Scientist: How does a binder grip a run of β-strands where small serine, alanine and glycine residues offer little to hold, and charged groups lie nearby? That is the problem on this DUF1579 domain-containing protein from a Blastocatellia bacterium. The binder is a nanobody, numbered sequentially along its chain.

Target: MRRLSNGTWGGQHIQFQVNSGSVNIEYDCAHGSIAGPLTFDGQGRFSWRGTFTAERGGPIRLGRKVEDQAATYSGSIKGDTMTLTLRTSNSSIEPQTFTLTRNSIGRIWKCK

Starting nanobody: EVQLVESGGGLVQAGGSLRLSCVASGIRFSKLFFAWYRQPPGNERDWVATIVKGEDELADSVKGRFTVSRDNAKNTLYLQMNSLEPEDTATYYCWDLKRHIWGQGTLVTVSS

A model of the two together, with the target as the first chain:
């Protein structure tokens, strides 16, 4: 098992920041985190536990609620590319897959 | 406003025990997603334990010696540390996974 090094990964709609075993994740309209050993196997595969929290900006009519979700972040690392799939415990949030590049800044358009 | 305060650290001889506390304010405890980390002198922070929706996970180095628990009435998380070793010497932090908030830490020193 290898550990994920400190640093930044980025892709379209996602920024993934690793700092000593903790991860801060930014999305356009949400944020997330990962805690744990941040290990991956000899094939580059991983499964990490964390959170997903939808964000709301500006005035919005009632009809949606912001809830924190337990999340699983799984996927693989091959060279400088990470394929990352987010799954939450809330069935109304579909799994989402991102492609990230090591040492790259994410392209994020935050909701207001 | 959410604040996290760790306490319960101190000097203890090898083989001894300590119980650390993390008191949260500004949020209801039942919505908290937390981790315990530690930073040994001169080293990076390292993951110790995660609590997500009542599921606990502990680092291999502390399994069987450390346990986590919570007291919802006191809005407090605990880290029970038994069979302490000099290598457990560190400043211990609790981390709010949702808000990316760290406490200020509590120092644990284990003498040989």
């Amino acid at each position: 098992m290898r550990r994920l090094s400190n640093g930044t990964w980025g892709g379209q709609h996602i920024q993934f920041q690793v700092n000593s075993g903790s991860v801060n994740i930014e999305y356009d309209c949400a944020h997330g985190s990962i805690a744990g050993p941040l290990t991956f196997d000899g094939q580059g595969r991983f499964s990490w536990r964390g959170t997903f929290t939808a964000e709301r900006g500006g005035p919005i009519r009632l009809g949606r609620k912001v809830e924190d979700q337990a999340a699983t972040y799984s996927g693989s690392i091959k060279g400088d590319t990470m394929t990352l799939t987010l799954r939450t415990s809330n069935s109304s949030i579909e799994p989402q897959t991102f492609t990230l590049t090591r040492n790259s800044i994410g392209r994020i358009w935050k909701c207001k | 406003e959410v604040q996290l305060v760790e306490s319960g650290g101190g000097l203890v001889q090898a083989g001894g025990s300590l119980r650390l506390s993390c008191v949260a304010s500004g949020i209801r405890f039942s919505k908290l997603f937390f981790a315990w980390y530690r930073q040994p002198p001169g080293n990076e922070r390292d993951w110790v334990a995660t609590i997500v929706k009542g599921e606990d996970e502990l680092a291999d180095s502390v399994k069987g010696r450390f346990t986590v628990s919570r007291d919802n009435a006191k809005n407090t998380l605990y880290l029970q540390m038994n069979s302490l070793e000099p290598e457990d010497t560190a400043t211990y932090y609790c981390w709010d996974l949702k808000r990316h908030i760290w406490g200020q830490g509590t120092l644990v020193t284990v003498s040989s």

Colleague: Every structure and binding effect here comes from computation, with nothing measured. At the start, the binder's Trp95 and Leu97 in CDR3 lie on the target strand from Ser33 to Ala35. Its Phe33 covers target Thr51, Gln69 and Ala70, and its Glu55 and Lys98 pair with target Arg49 and Asp68.

Scientist: Do F33L in CDR1, with T50G and K53V in CDR2, make this a better binder?

Colleague: No, a far worse one is predicted. The binder loses the Phe33 ring, and the Lys53 chain that rests on target Ala70, while its Thr50 only grazes target Ala35 to begin with. No reliable pose emerges, so the blame can't be divided.

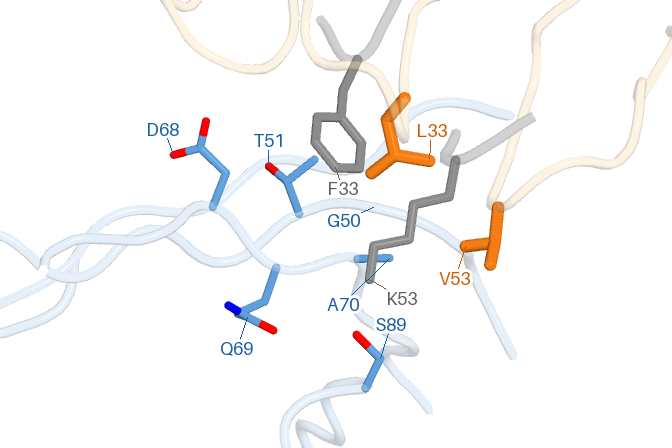
F33L and K53V, overlaid on the earlier pose near target Thr51, Gln69 and Ala70, with old side chains gray, new ones orange and target residues blue. In every panel, a dashed line is a polar contact in that particular model; the text follows the consensus of the predictions, so the two can differ.

Scientist: Would you label K53M with W95T a gain, a loss or neutral?

Colleague: A large predicted loss, with no dependable placement of the binder. Its Trp95 normally spans target Ser22, Ser33, Ile34 and Ala35. Threonine is probably too small to cover that surface, though the methionine at 53 may contribute too.

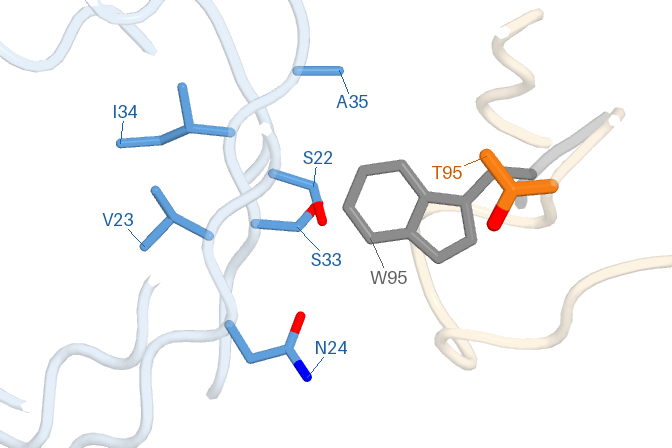
W95T with target Ser22, Ser33, Ile34 and Ala35.

Scientist: Do F33I and W95D enhance binding?

Colleague: No, they sharply reduce predicted binding, and the complex is uncertain. Both mutations remove aromatic rings from the interface. Aspartate also puts a charge where tryptophan meets uncharged target residues, which would plausibly be costly to bury.

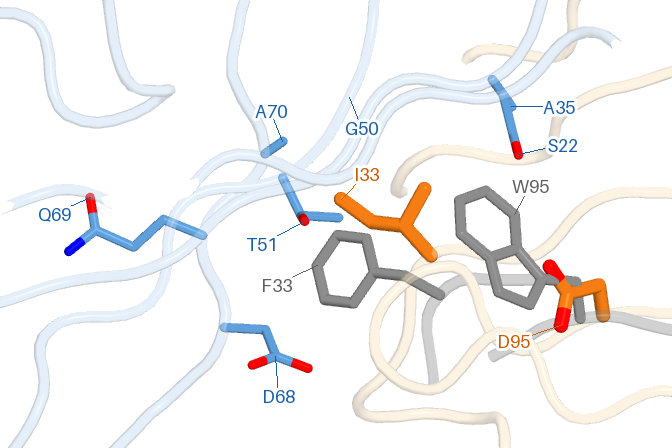
F33I and W95D with target Ser22, Ala35, Thr51 and Ala70.

Scientist: How do you rate V52Y and E57N in CDR2, together with L97D?

Colleague: Most likely very harmful, and no convincing pose is found. In the starting design, binder Val52 touches target Ala70, and Glu57 only brushes target Arg49. Binder Leu97 sits against target Ala35 and Thr51 while its backbone hydrogen-bonds to Ser33. Aspartate may suit that snug spot poorly, but it isn't tested alone.

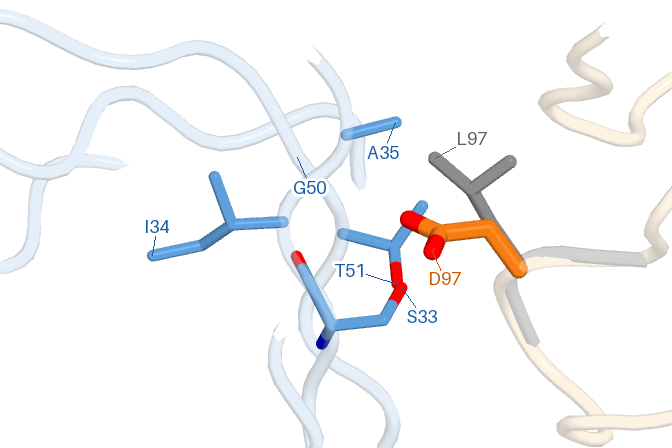
L97D, overlaid on the earlier pose, with target Ser33, Ala35 and Thr51.

Scientist: Does V52I with K98R make a better binder?

Colleague: Yes, by prediction it does, and this variant becomes the current lead. Binder Ile52 keeps valine's contact with target Ala70 and also reaches Arg49 and Gly50. In CDR3, Arg98 preserves lysine's salt bridge to target Asp68 and backbone hydrogen bond to His31. Isoleucine's extra carbon may fill space better, although either mutation could be responsible.

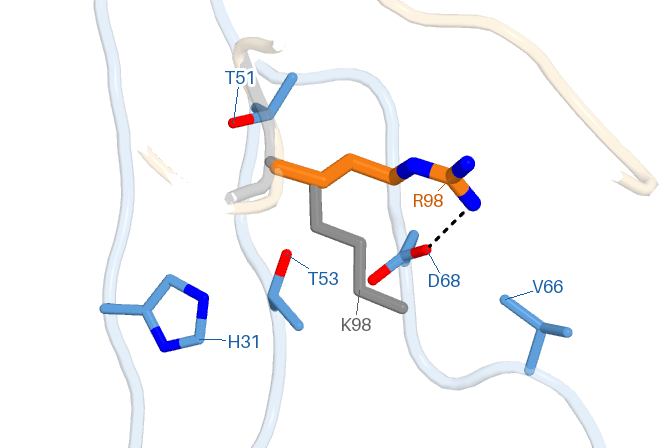
K98R with target His31, Thr53 and Asp68.

Scientist: Gain, loss or neutral for F33L and I52L, plus H100T in CDR3?

Colleague: A heavy loss against the current lead is predicted, without a trustworthy pose. Binder His100 normally leans on target Asn24 and hydrogen-bonds to the Gly32 backbone. Threonine is shorter, leucine branches differently from isoleucine, and the ring at 33 is gone again. Any of these could matter.

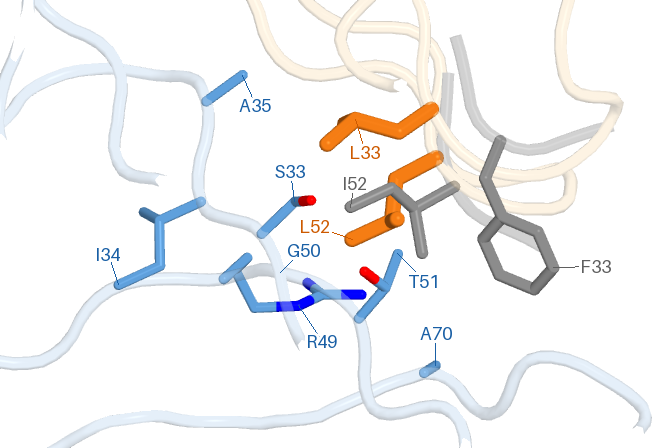
F33L and I52L with target Arg49, Gly50, Thr51 and Ala70.

Scientist: Is binding enhanced by E55L in CDR2 with R98Y?

Colleague: No, it is expected to fall steeply. Binder Leu55 still touches target Arg49, and Tyr98 lies against target Asp68 and Thr53, but neither can form a salt bridge. Binder Ile52 also loses target Gly50, and framework Trp102 loses target Ser22. Touching these charged residues seems a poor substitute for pairing with them.

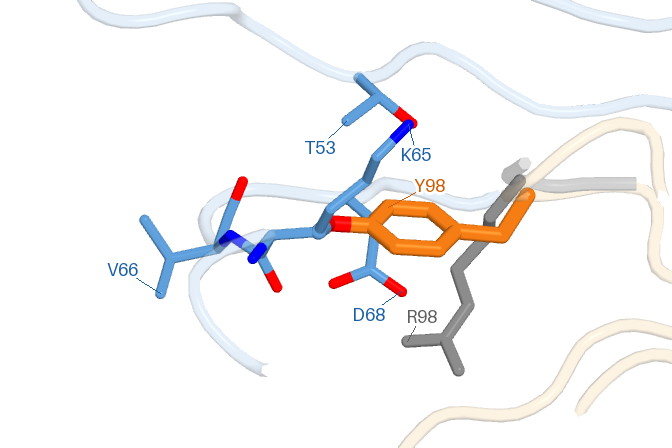
R98Y with target Thr53, Val66 and Asp68.

Scientist: What is your rating for T50S, I52Y and E55W?

Colleague: Harmful, most likely, though less drastically so. Binder Ser50 grazes target Ala35 just as threonine does. Tyr52 finds no stable contact, giving up isoleucine's patch, and Trp55 rests on target Arg49 without the charge pairing. Binder His100 gains contacts with target Asn24 and Ser33, apparently too little to compensate. Here bigger side chains bring no better fit.

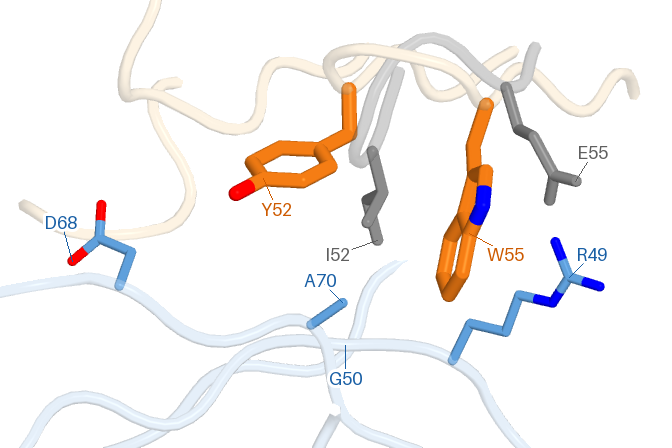
I52Y and E55W with target Arg49, Gly50 and Ala70.

Scientist: Do I52F and R98W make it a better binder?

Colleague: No, a much worse one in the model. Binder Phe52 keeps target Arg49 but misses Gly50 and Ala70. Trp98 touches target Asp68, having lost both the salt bridge and the backbone bond to His31, and binder Phe33 slips off target Gln69. The rings may be displacing their loops.

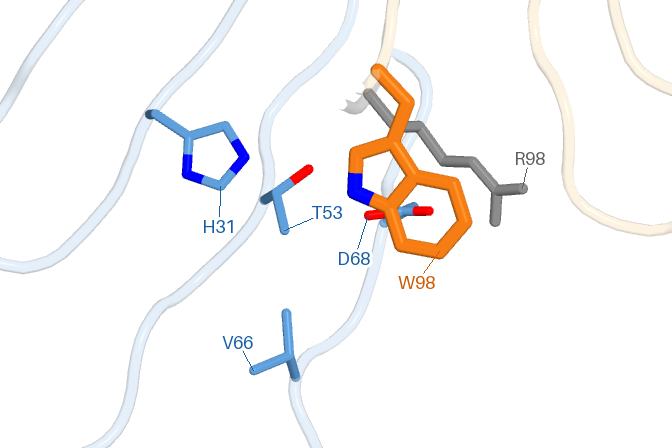
R98W with target His31, Thr53 and Asp68.

Scientist: Which label fits L97H with H100S?

Colleague: Loss, and the predicted drop is large. Binder His97 gains a hydrogen bond to target Asp68 but gives up the backbone bond to Ser33 and the contact with Ala35. Ser100 bonds to target Asn24 instead of Gly32. Binder Trp95 also loses target Ser33 and Ile34, suggesting that CDR3 has loosened from the strand despite its new bonds.

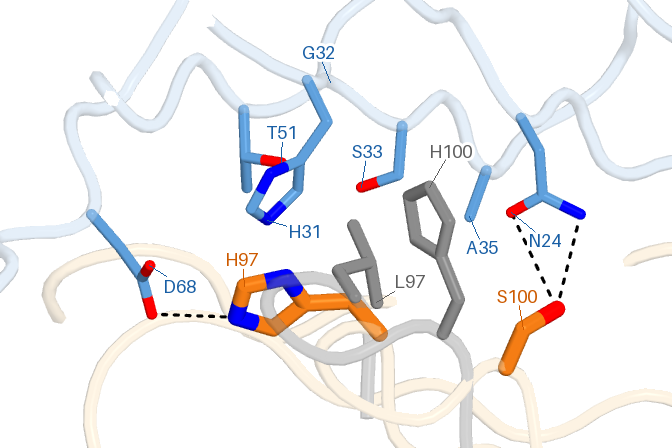
L97H and H100S with target Asn24, Ser33, Ala35 and Asp68.

Scientist: Does the I52E, R98T variant enhance binding?

Colleague: No, computed binding is greatly reduced, and the binder has no settled position. Glutamate might seem a partner for target Arg49, but it replaces a nonpolar side chain that also covers Gly50 and Ala70. Threonine, short and neutral, can't reproduce the salt bridge to target Asp68.

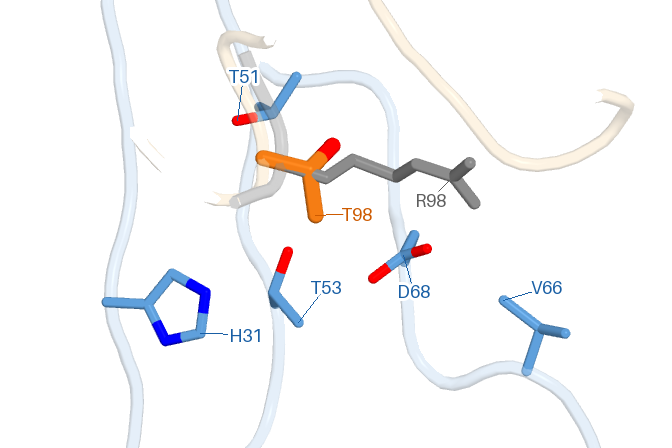
R98T, overlaid on the earlier pose, with target His31 and Asp68.

Scientist: How would you rate F33Y, K53I and W95Y?

Colleague: Strongly harmful, most likely. Binder Tyr33 retains the ring contacts and adds hydrogen bonds to the target backbone at Asp68 and Ala70. But Ile53 loses lysine's contacts with target Ala70 and, in the current lead, Ser89. Tyr95 bonds to target Asn24 while abandoning tryptophan's whole patch. That lost packing is a plausible cause, and any benefit from Tyr33 would be hidden.

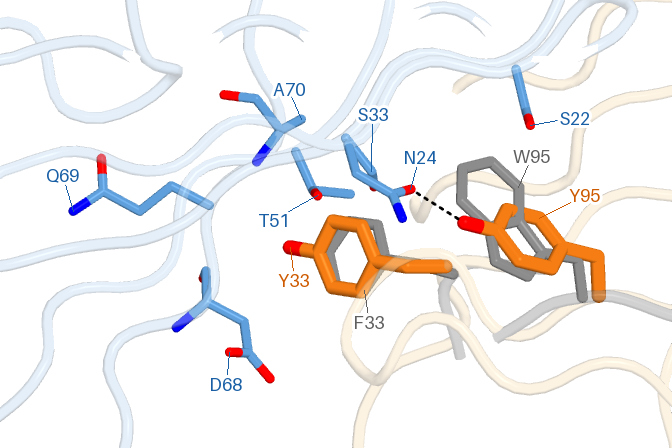
F33Y and W95Y with target Asn24, Ser33, Asp68 and Ala70.

Scientist: Do K53L and G54E in CDR2, with H100N, give a better binder?

Colleague: Yes, a better one is predicted, and it becomes the current lead, keeping Ile52 and Arg98. Binder Asn100 hydrogen-bonds to target Asn24, replacing histidine's packing there and its bond to Gly32. Leu53 only skims target Ala70 and can't bond to Ser89, position 54 makes no lasting contact before or after, and binder Leu97 loses target Ala35. The contacts don't explain this gain, particularly since Ser100 also bonds to Asn24 in a losing variant.

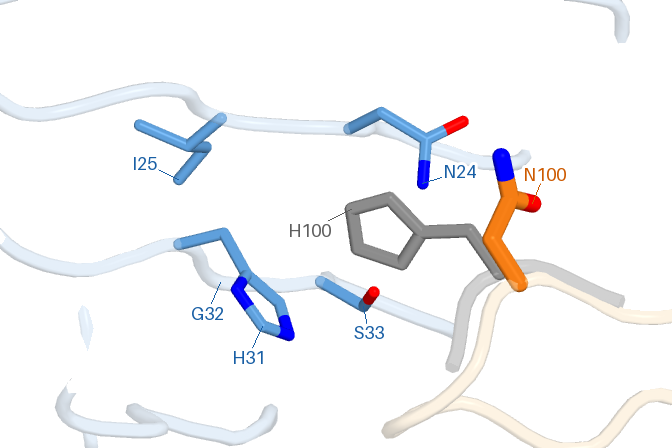
H100N with target Asn24, His31 and Gly32.

Scientist: Is W95R with L97Y a gain, a loss or neutral?

Colleague: A large modelled loss, with no credible pose. Arginine brings a flexible, charged chain to tryptophan's uncharged patch. Tyrosine may crowd the place where binder Leu97 meets target Ser33 and Thr51. Both mutations disturb the stretch of CDR3 that lies along the strand.

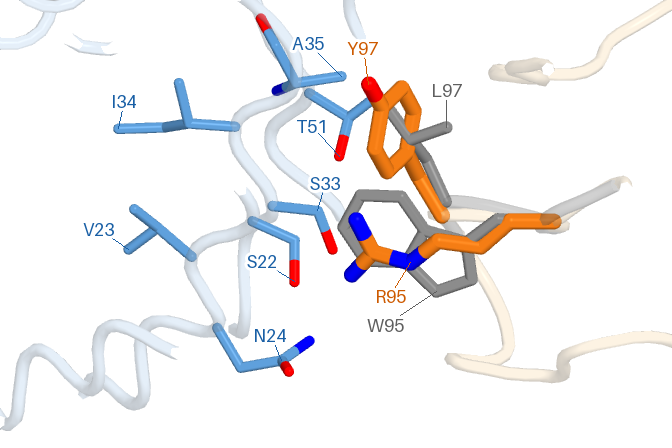
W95R and L97Y, overlaid on the earlier pose, with target Ser22, Ser33, Ala35 and Thr51.

Scientist: Do L53Y and N100R enhance binding?

Colleague: No, predicted binding is essentially unaltered, so the current lead stays. Binder Tyr53 rests on target Ala70 and hydrogen-bonds to its backbone and to Ser89. Arg100 trades the hydrogen bond to target Asn24 for packing on Asn24 and His31, a bond to the Ile25 backbone and a salt bridge with Glu26. Perhaps the cost of shedding water and immobilizing these side chains offsets the added contacts.

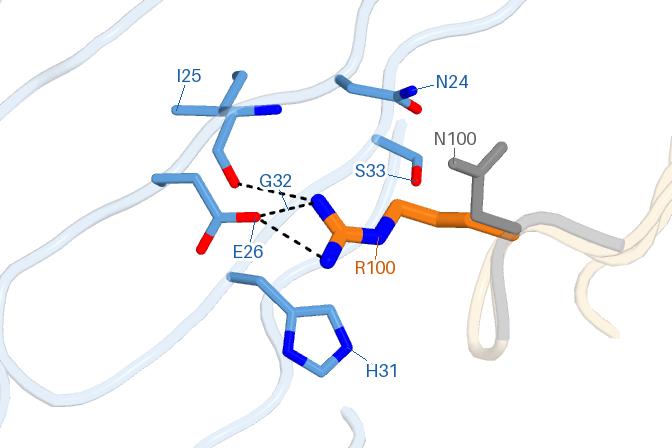
N100R with target Asn24, Ile25, Glu26 and His31.

Scientist: How do you rate A35V at the end of the binder's CDR1, with I52D and L53W?

Colleague: Very harmful, most likely, and the pose is again unresolved. The binder's Ala35 only just meets the target's Ala35, and valine adds bulk there, as tryptophan does at 53. Aspartate removes isoleucine's nonpolar cover of target Gly50 and Ala70. That fits the round with glutamate at 52, though neither acid is tested alone.

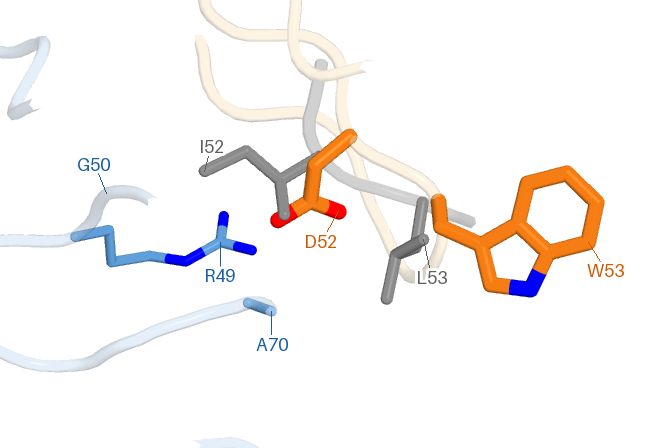
I52D and L53W, overlaid on the earlier pose, with target Arg49, Gly50 and Ala70.

Scientist: Which design is best overall?

Colleague: The one carrying V52I, K53L, G54E, K98R and H100N. It is predicted to bind far better than the start, with a confidently modelled interface that also pairs binder Lys31 with target Glu67.

Final nanobody: EVQLVESGGGLVQAGGSLRLSCVASGIRFSKLFFAWYRQPPGNERDWVATIILEEDELADSVKGRFTVSRDNAKNTLYLQMNSLEPEDTATYYCWDLRRNIWGQGTLVTVSS

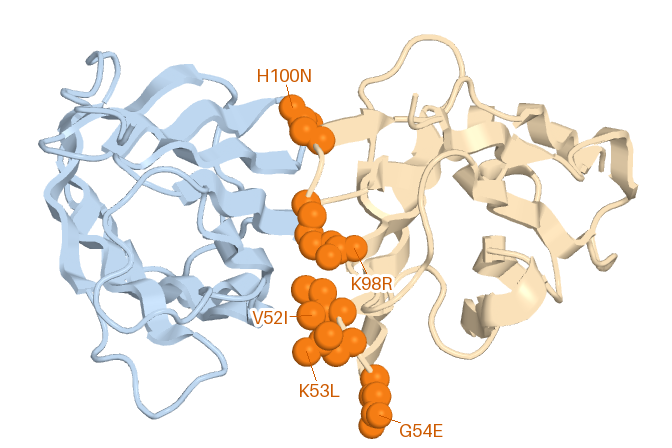
The whole final complex, with the target pale blue, the binder pale orange and side chains that differ from the start as orange spheres.

Scientist: So what does this target want from a binder?

Colleague: The predictions favor broad nonpolar cover over its small strand residues. That means binder Trp95 across target Ser22 and Ser33 to Ala35, Leu97 with its backbone bonded to target Ser33, and Phe33 over target Thr51 and Ala70. The binder's framework Tyr37, Trp47 and Trp102 extend that surface, though none is mutated here. Its position 52 seems to suit a compact, β-branched side chain, with isoleucine reaching further than valine.

They also favor complementary charges, with binder Glu55 facing target Arg49, and arginine or lysine at 98 facing target Asp68. Binder positions 53 and 100 look more tolerant, accepting leucine or tyrosine at the first and asparagine or arginine at the second.

Since mutations always come in groups, single-position preferences remain inferences. Still, the predictions argue against replacing Trp95 or Leu97, removing the ring at 33, putting rings or acids at 52, and giving up the salt bridges. Extra hydrogen bonds don't appear to repay lost packing on the central strand.